Interviewer: What is the target?

Designer: A pentatricopeptide repeat-containing protein from Solanum, possibly just one domain of it. The site is a mostly helical surface with adjoining loops, and the binder is a nanobody.

Interviewer: The target sequence is: MEVESLKLFEQFQEIGLKPDKLTFPIVLKICGHCLMIGTGGSLHLMAVKSGFSSDLHVNNTLLRMYARFGLIRFARQLFDEMLERDIVSWSSMMAAYVHWSDT

The starting nanobody is: QVQLVESGGGLVQPGGSLRLSCAASGFTFSNYILSWVRQAPGEGFEWVSSILTDGSTEDGDSAKGRFTTSRDDAKNTLYLQMSNLQPEDTGVYYCATLGLRGSGEAAGSWGQGTQVTVSS

A model of the two together, with the target as the first chain:
């Protein structure tokens, strides 16, 4: 349920704990589901600062988060910058274009 | 060596304006998404804005309507024009490259920051 996950996320932030490689995908997913664009962007920068931007799972979660925000050109450019992509990377972008379809 | 150096911070009255600059070197600036991020005392990092390679911008909540991000690829410089500054805008402002897995050697680079203080 989004309400409970958001409440826990707020408590996590209040304690001042920093996400690790296991926690980043969870908090990024919450941001995507709750459309917390500003917080999601801040977590992306924190992941970069903390050295997690080379983790494929973290990166695929970021890609899906931005797509859920409707920031399709941003998500596409991040996708194009990746040197390593898997089926989740590709399917996330394809699904994003289907969902937000435009010309 | 990749470097990002912010400048233009300072003390300003509420309602005032500042223009921040980020001088980049050691990588092909025009190939990267550039971002502004800030950190208030005792707070976590807050995404301010990003600017894509085509010059389009995505703004965080704090930037909408008040801040304009631009880039000059000929000068390898990122800019943040801030207006109507308020005390809650006080903090250290950093420029950074965003990056996903394997995005090149400049990906994930972060500047030293420039202090912005908004107070009476």
């Amino acid at each position: 349920m989004e309400v409970e996950s958001l409440k826990l996320f707020e408590q996590f932030q209040e304690i001042g704990l920093k996400p690790d490689k296991l926690t980043f995908p969870i908090v990024l997913k919450i941001c995507g589901h709750c459309l917390m664009i500003g917080t999601g962007g801040s977590l992306h920068l924190m992941a970069v600062k903390s050295g997690f931007s080379s983790d494929l799972h973290v990166n695929n979660t970021l890609l899906r988060m931005y797509a859920r925000f409707g920031l399709i050109r941003f998500a596409r450019q991040l996708f194009d910058e990746m040197l390593e992509r898997d089926i989740v990377s590709w399917s996330s972008m394809m699904a994003a274009y289907v969902h937000w379809s435009d010309t | 060596q990749v470097q990002l150096v912010e400048s233009g911070g300072g003390l300003v009255q509420p309602g005032g304006s500042l223009r921040l600059s980020c001088a980049a070197s050691g990588f092909t600036f025009s190939n990267y998404i550039l971002s502004w991020v800030r950190q208030a005392p005792g707070e976590g990092f807050e995404w301010v804005s990003s600017i894509l390679t085509d010059g389009s911008t995505e703004d965080g909540d704090s930037a909408k309507g008040r801040f304009t991000t631009s880039r000059d690829d000929a000068k390898n410089t990122l800019y943040l024009q801030m207006s109507n500054l308020q005390p809650e805008d006080t903090g250290v402002y950093y420029c950074a490259t965003l990056g996903l897995r394997g995005s090149g050697e400049a990906a994930g680079s972060w500047g030293q920051g420039t202090q912005v203080t908004v107070s009476s």

Numbering runs sequentially along each chain, with no antibody scheme. How do the two meet?

Designer: Every structure and mutation effect here is inferred by computation, not measured. The binder's framework residues Val37, Trp47 and Trp110 gather around target Leu45. Ile33, Ser50, Leu52, Glu58 and Leu98, from the binder's three CDR loops, cover target Phe74. Each candidate is compared with the reference, the best design so far, and its mutation stays only if it does better.

Interviewer: Is Ala96 to Leu, in the binder's CDR3, predicted to be harmful or helpful?

Designer: Harmful, apparently. Ala96 has no steady contact with the target, yet with leucine the complex cannot be placed confidently. The position may lack room for a larger side chain.

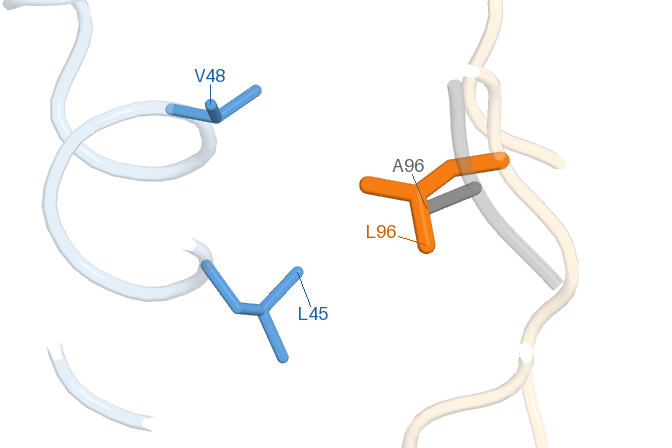
Binder Ala96 to Leu near target Leu45 and Val48, with the old side chain gray, the new one orange and target residues blue. Only one of the repeated predictions is pictured each time, with dashes for its possible hydrogen bonds; the discussion ignores those that don't recur across predictions.

Interviewer: Is Leu100 to Asp, also in CDR3, predicted to improve on the reference?

Designer: Yes, greatly, and this candidate becomes the reference. Leu100 lies against target Asn59, Leu78 and Met82. Aspartate instead meets target Ser54, while binder Leu98 gains contact with target Leu78. I infer that a short, charged side chain suits the polar target loop and lets CDR3 settle differently.

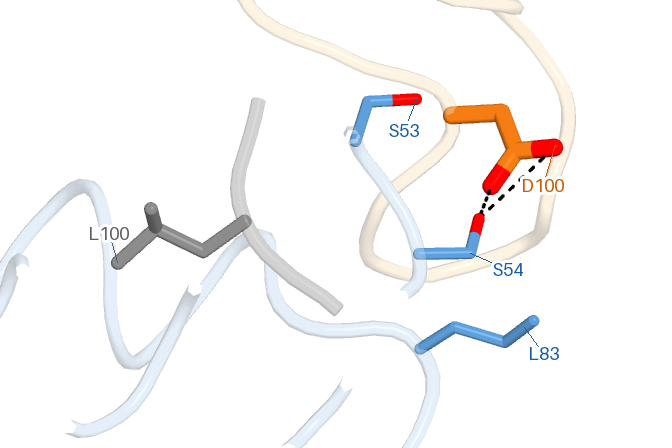
Leu100 to Asp with target Ser53, Ser54 and Leu83, the old binder laid onto the new pose.

Interviewer: Does Ser35 to Pro, in CDR1, compromise predicted binding?

Designer: Yes, severely. Ser35 only grazes target Leu45, and proline presses against it more fully, so contacts alone don't explain the loss. Proline lacks a backbone NH and may disturb the strand it occupies.

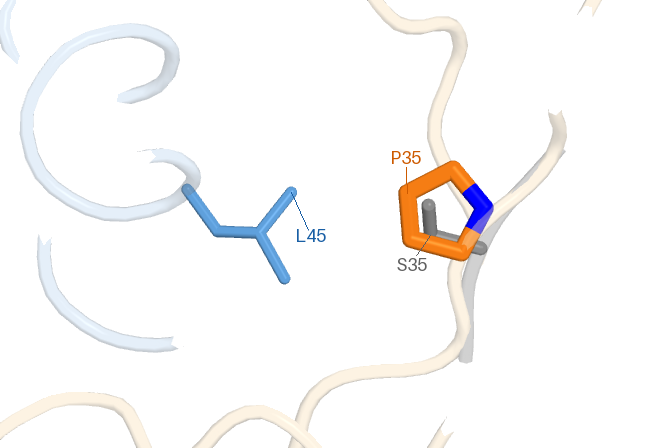
Ser35 to Pro beside target Leu45.

Interviewer: Claim: the candidate with Glu58 to Ser, in CDR2, and the reference are predicted to bind about equally. True or false?

Designer: False; the candidate is predicted to bind far worse. Glu58 rests on target Leu71 and Phe74, and serine leaves no reliable pose. Glutamate's carbon stem probably covers these hydrophobic residues in a way that short serine cannot.

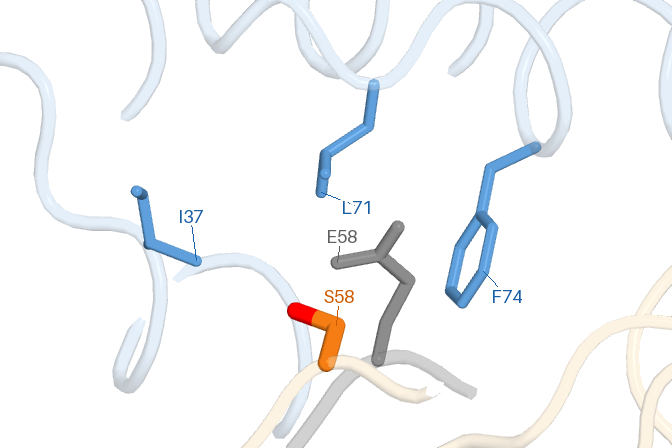
Glu58 to Ser with target Ile37, Leu71 and Phe74.

Interviewer: Does binding get worse or better with Arg101 to Pro, in CDR3?

Designer: Much worse, the prediction says. Arg101 leans on target Glu81, whereas the proline candidate has no dependable placement. Losing a long, flexible, positive side chain beside an acidic residue may be costly, and proline also constrains the loop.

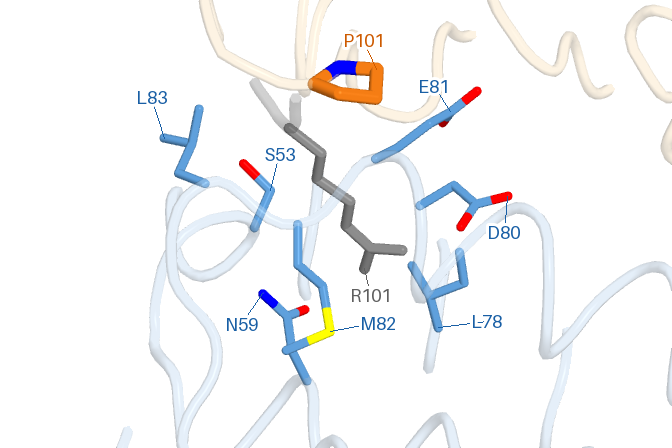
Arg101 to Pro amid target residues including Leu78, Asp80, Glu81 and Met82.

Interviewer: Would Ser109 to Val, late in CDR3, disrupt binding?

Designer: Yes, the predicted disruption is large. Ser109 just brushes target Val48, valine makes no steady contact, and binder Leu98 loses target Leu78. That suggests an indirect effect, with branched valine changing how the loop sits.

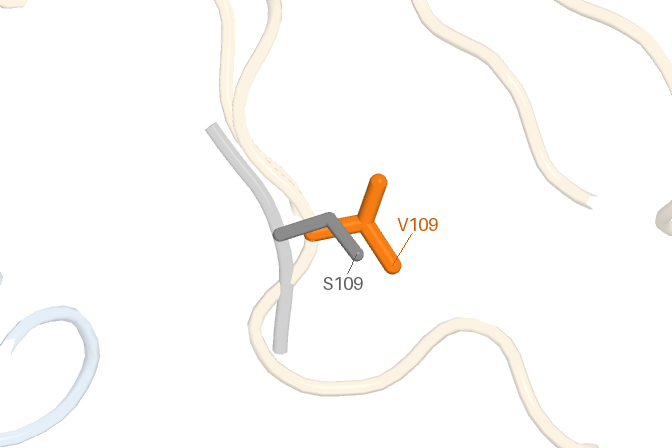
Ser109 to Val, with no target residue close enough to be drawn.

Interviewer: Is Gly99 to Ala, in CDR3, harmful or helpful?

Designer: Very harmful, going by the prediction. Glycine has no steady target contact, while alanine touches target Glu81. The added methyl may take up space beside that carboxylate without offering it a hydrogen bond.

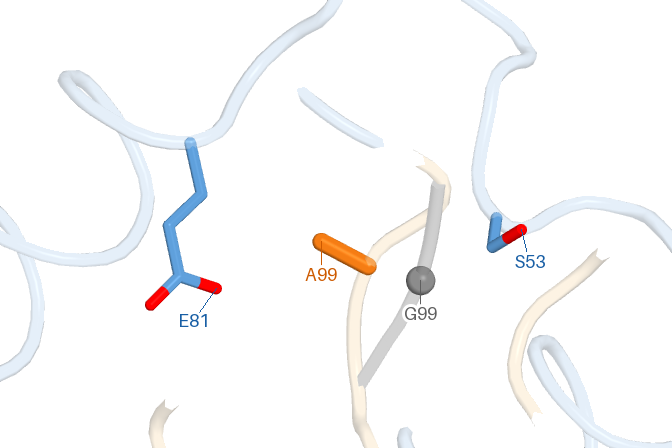
Gly99 to Ala with target Ser53 and Glu81.

Interviewer: Is Gly102 to Arg, further along that loop, a predicted improvement?

Designer: No, a big step backward. Gly102 forms a backbone-to-backbone hydrogen bond with target Glu81. Arginine loses it and only skims target Asp80, Glu81 and Leu83, while binder Leu98 comes off target Leu78. Glycine's close backbone approach seems to matter more than a positive charge near those acids.

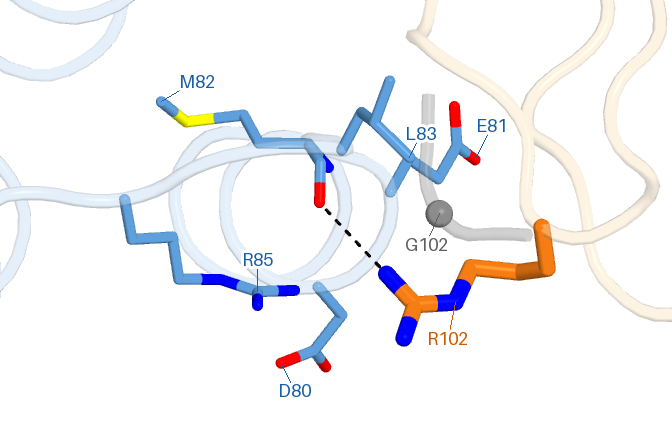
Gly102 to Arg with target Asp80, Glu81, Met82, Leu83 and Arg85.

Interviewer: Does Arg101 to Ile compromise binding relative to the reference?

Designer: Yes, the model has it badly compromised. In place of arginine's contact with target Glu81, there is no trustworthy pose. Since both isoleucine and proline fare poorly, proline's ring is unlikely to be the whole explanation. Arginine's reach or charge probably counts.

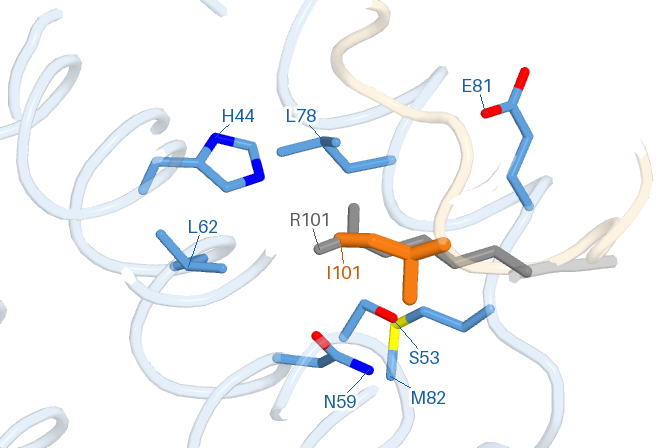
Arg101 to Ile amid target residues including Asn59, Leu78, Glu81 and Met82.

Interviewer: True or false: with Tyr32 to Gln, in CDR1, predicted binding stays about the same?

Designer: False; it is predicted to be worse. Tyr32 lies against target Glu81, but glutamine makes only glancing contact with target Gln77 and Glu81. Binder Leu98 again loses target Leu78. The broad aromatic ring may steady this edge of the interface.

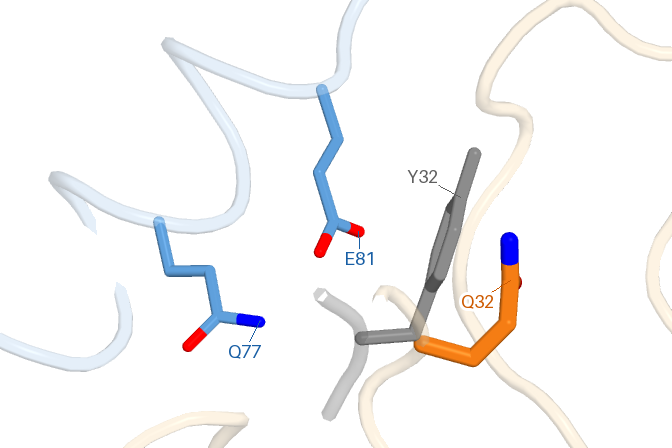
Tyr32 to Gln with target Gln77 and Glu81.

Interviewer: Which way does binding go with Ile33 to Phe, next door?

Designer: It is expected to get much worse. Ile33 nestles against target Phe74, Gln77 and Leu78, and makes a backbone hydrogen bond to target Glu81. Phenylalanine gives no confidently placed complex. Both are hydrophobic, so size and shape are the likely problem.

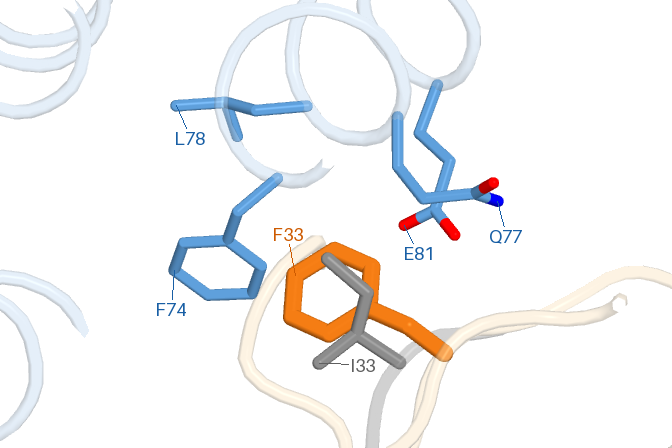
Ile33 to Phe with target Phe74, Gln77, Leu78 and Glu81.

Interviewer: Would Gly99 to Thr disrupt binding?

Designer: Yes, heavily, according to the prediction. Glycine makes no steady contact to lose, yet threonine leaves the pose uncertain. Its branched side chain may be too bulky for this part of CDR3.

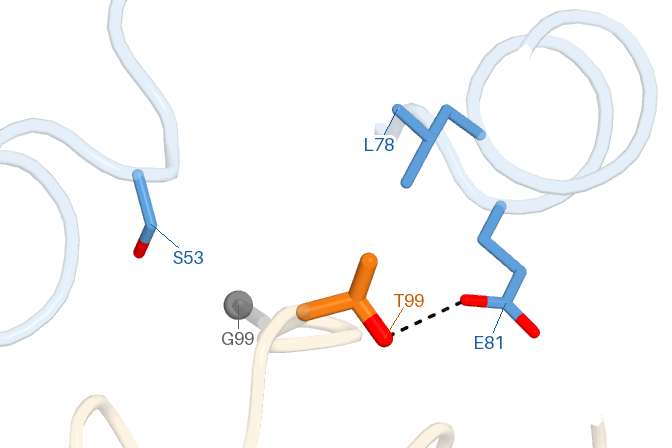
Gly99 to Thr with target Ser53, Leu78 and Glu81.

Interviewer: Does Leu52 to Trp, in CDR2, hurt or help?

Designer: It apparently hurts predicted binding a great deal. Leu52 fits against target Arg73 and Phe74, while tryptophan yields no convincing arrangement. Its double ring is probably too large for the space leucine fills.

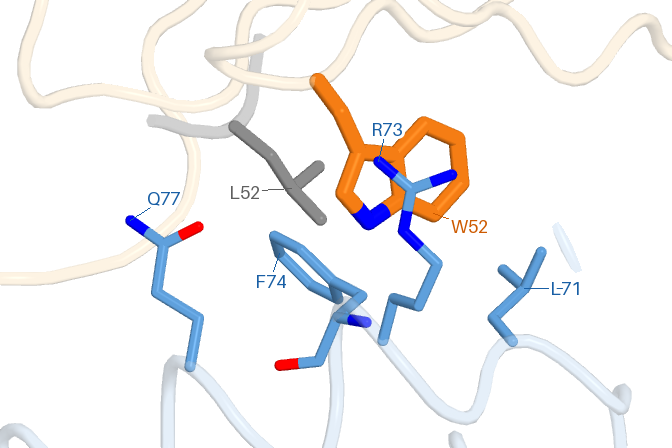
Leu52 to Trp with target Leu71, Arg73, Phe74 and Gln77.

Interviewer: Is Gly99 to Ser predicted to improve on the reference?

Designer: Yes, an improvement, and it joins Asp100 in the new reference. Where glycine has no steady contact, serine touches target Glu81 and hydrogen bonds to it. A small polar side chain seems to be the key, since alanine lacks the hydroxyl and threonine carries an extra methyl.

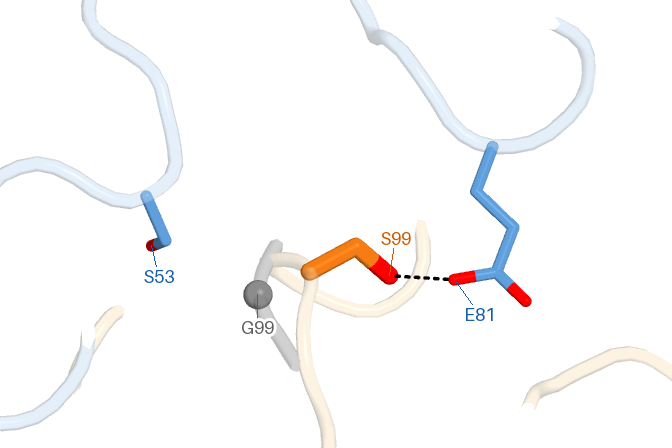
Gly99 to Ser with target Ser53 and Glu81.

Interviewer: Does Leu98 to Tyr, in CDR3, compromise predicted binding?

Designer: Yes, sharply. Leu98 sits among target His44, Leu45, Phe74 and Leu78, bridging the site's two helices. With tyrosine, no pose is well defined. A longer, rigid ring with a polar tip probably cannot fit this largely hydrophobic pocket.

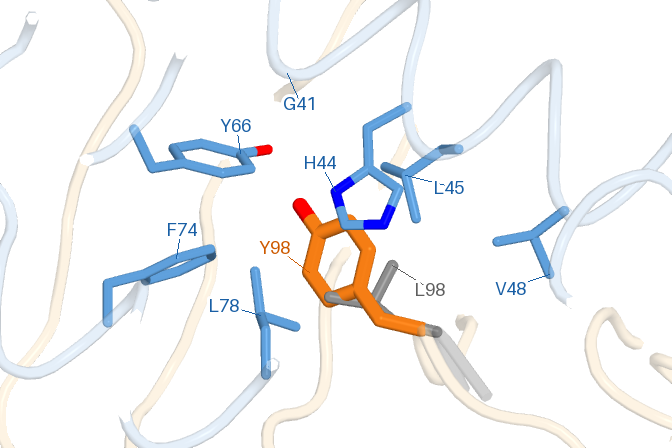
Leu98 to Tyr amid target residues including His44, Leu45, Phe74 and Leu78.

Interviewer: Claim: Ala96 to Pro leaves predicted binding about equal to the reference. True or false?

Designer: False; the prediction is far worse. Ala96 now lightly touches target Leu45, and the proline candidate cannot be positioned reliably. Taken with leucine's result, this suggests that the base of CDR3 needs a small residue with an ordinary backbone.

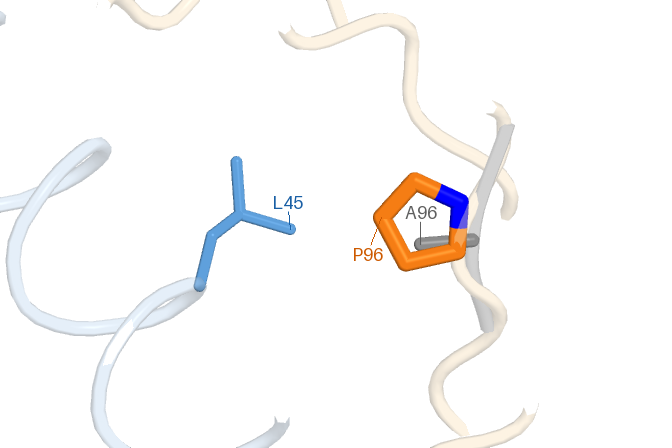
Ala96 to Pro near target Leu45, with the candidate laid onto the earlier design's pose.

Interviewer: Does binding get worse or better with Ser99 to Tyr?

Designer: Much worse, as modelled. Serine's contact and hydrogen bond with target Glu81 give way to an uncertain pose. Tyrosine has a hydroxyl too, but at the end of a large ring, presumably too far out to play the same role.

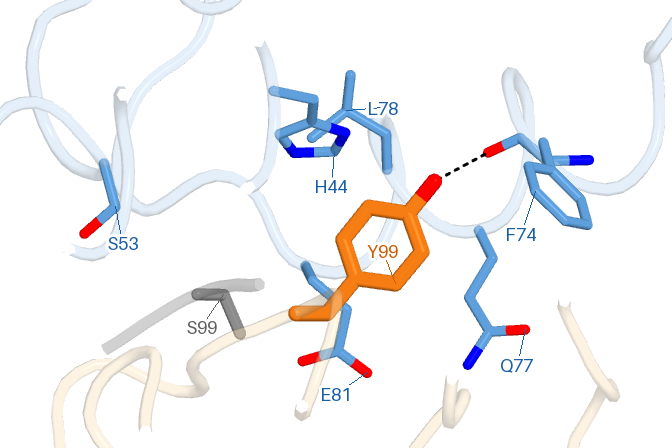
Ser99 to Tyr amid target residues including Phe74, Gln77, Leu78 and Glu81.

Interviewer: Which design is best overall?

Designer: The one carrying Leu100 to Asp and Gly99 to Ser. It is predicted to bind far better than the starting nanobody, though its modelled interface is only moderately confident.

Its sequence is: QVQLVESGGGLVQPGGSLRLSCAASGFTFSNYILSWVRQAPGEGFEWVSSILTDGSTEDGDSAKGRFTTSRDDAKNTLYLQMSNLQPEDTGVYYCATLSDRGSGEAAGSWGQGTQVTVSS

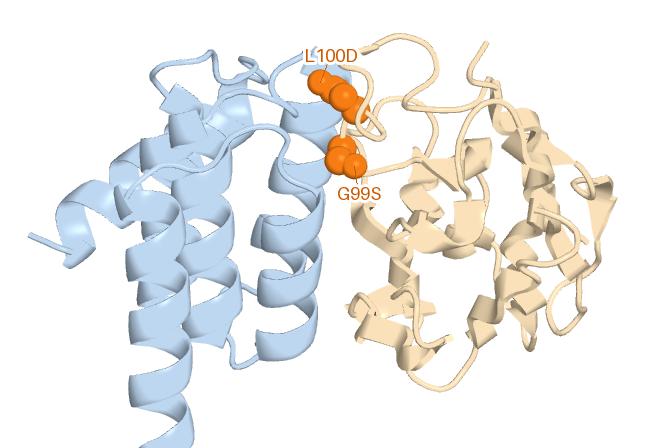
The whole final complex, with the target pale blue, the binder pale orange and the side chains that differ from the start as orange spheres.

Interviewer: What does this target want from a binder?

Designer: The predictions favor a snug hydrophobic center. Binder Ile33, Leu52 and Leu98 cover target Phe74 and its neighbors, and each fares much worse when replaced by a larger aromatic residue. Glu58 extends that cover to target Leu71. Framework Val37, Trp47 and Trp110 surround target Leu45, though no mutation tests them.

Around that center, the predictions favor short polar side chains. Binder Ser99 hydrogen bonds to target Glu81, and Asp100 to target Ser53 and Ser54. In CDR2, also untested at these positions, Thr53 hydrogen bonds to target Gln77, while Asp54 forms a salt bridge and Ser56 a hydrogen bond with target Arg73.

They also favor keeping the binder's Tyr32, Arg101 and Gly102, along with small residues at 96 and 109. What they disfavor is proline at 35, 96 or 101, a methyl, branch or ring in place of serine's simple side chain at 99, and extra bulk where the fit already looks close.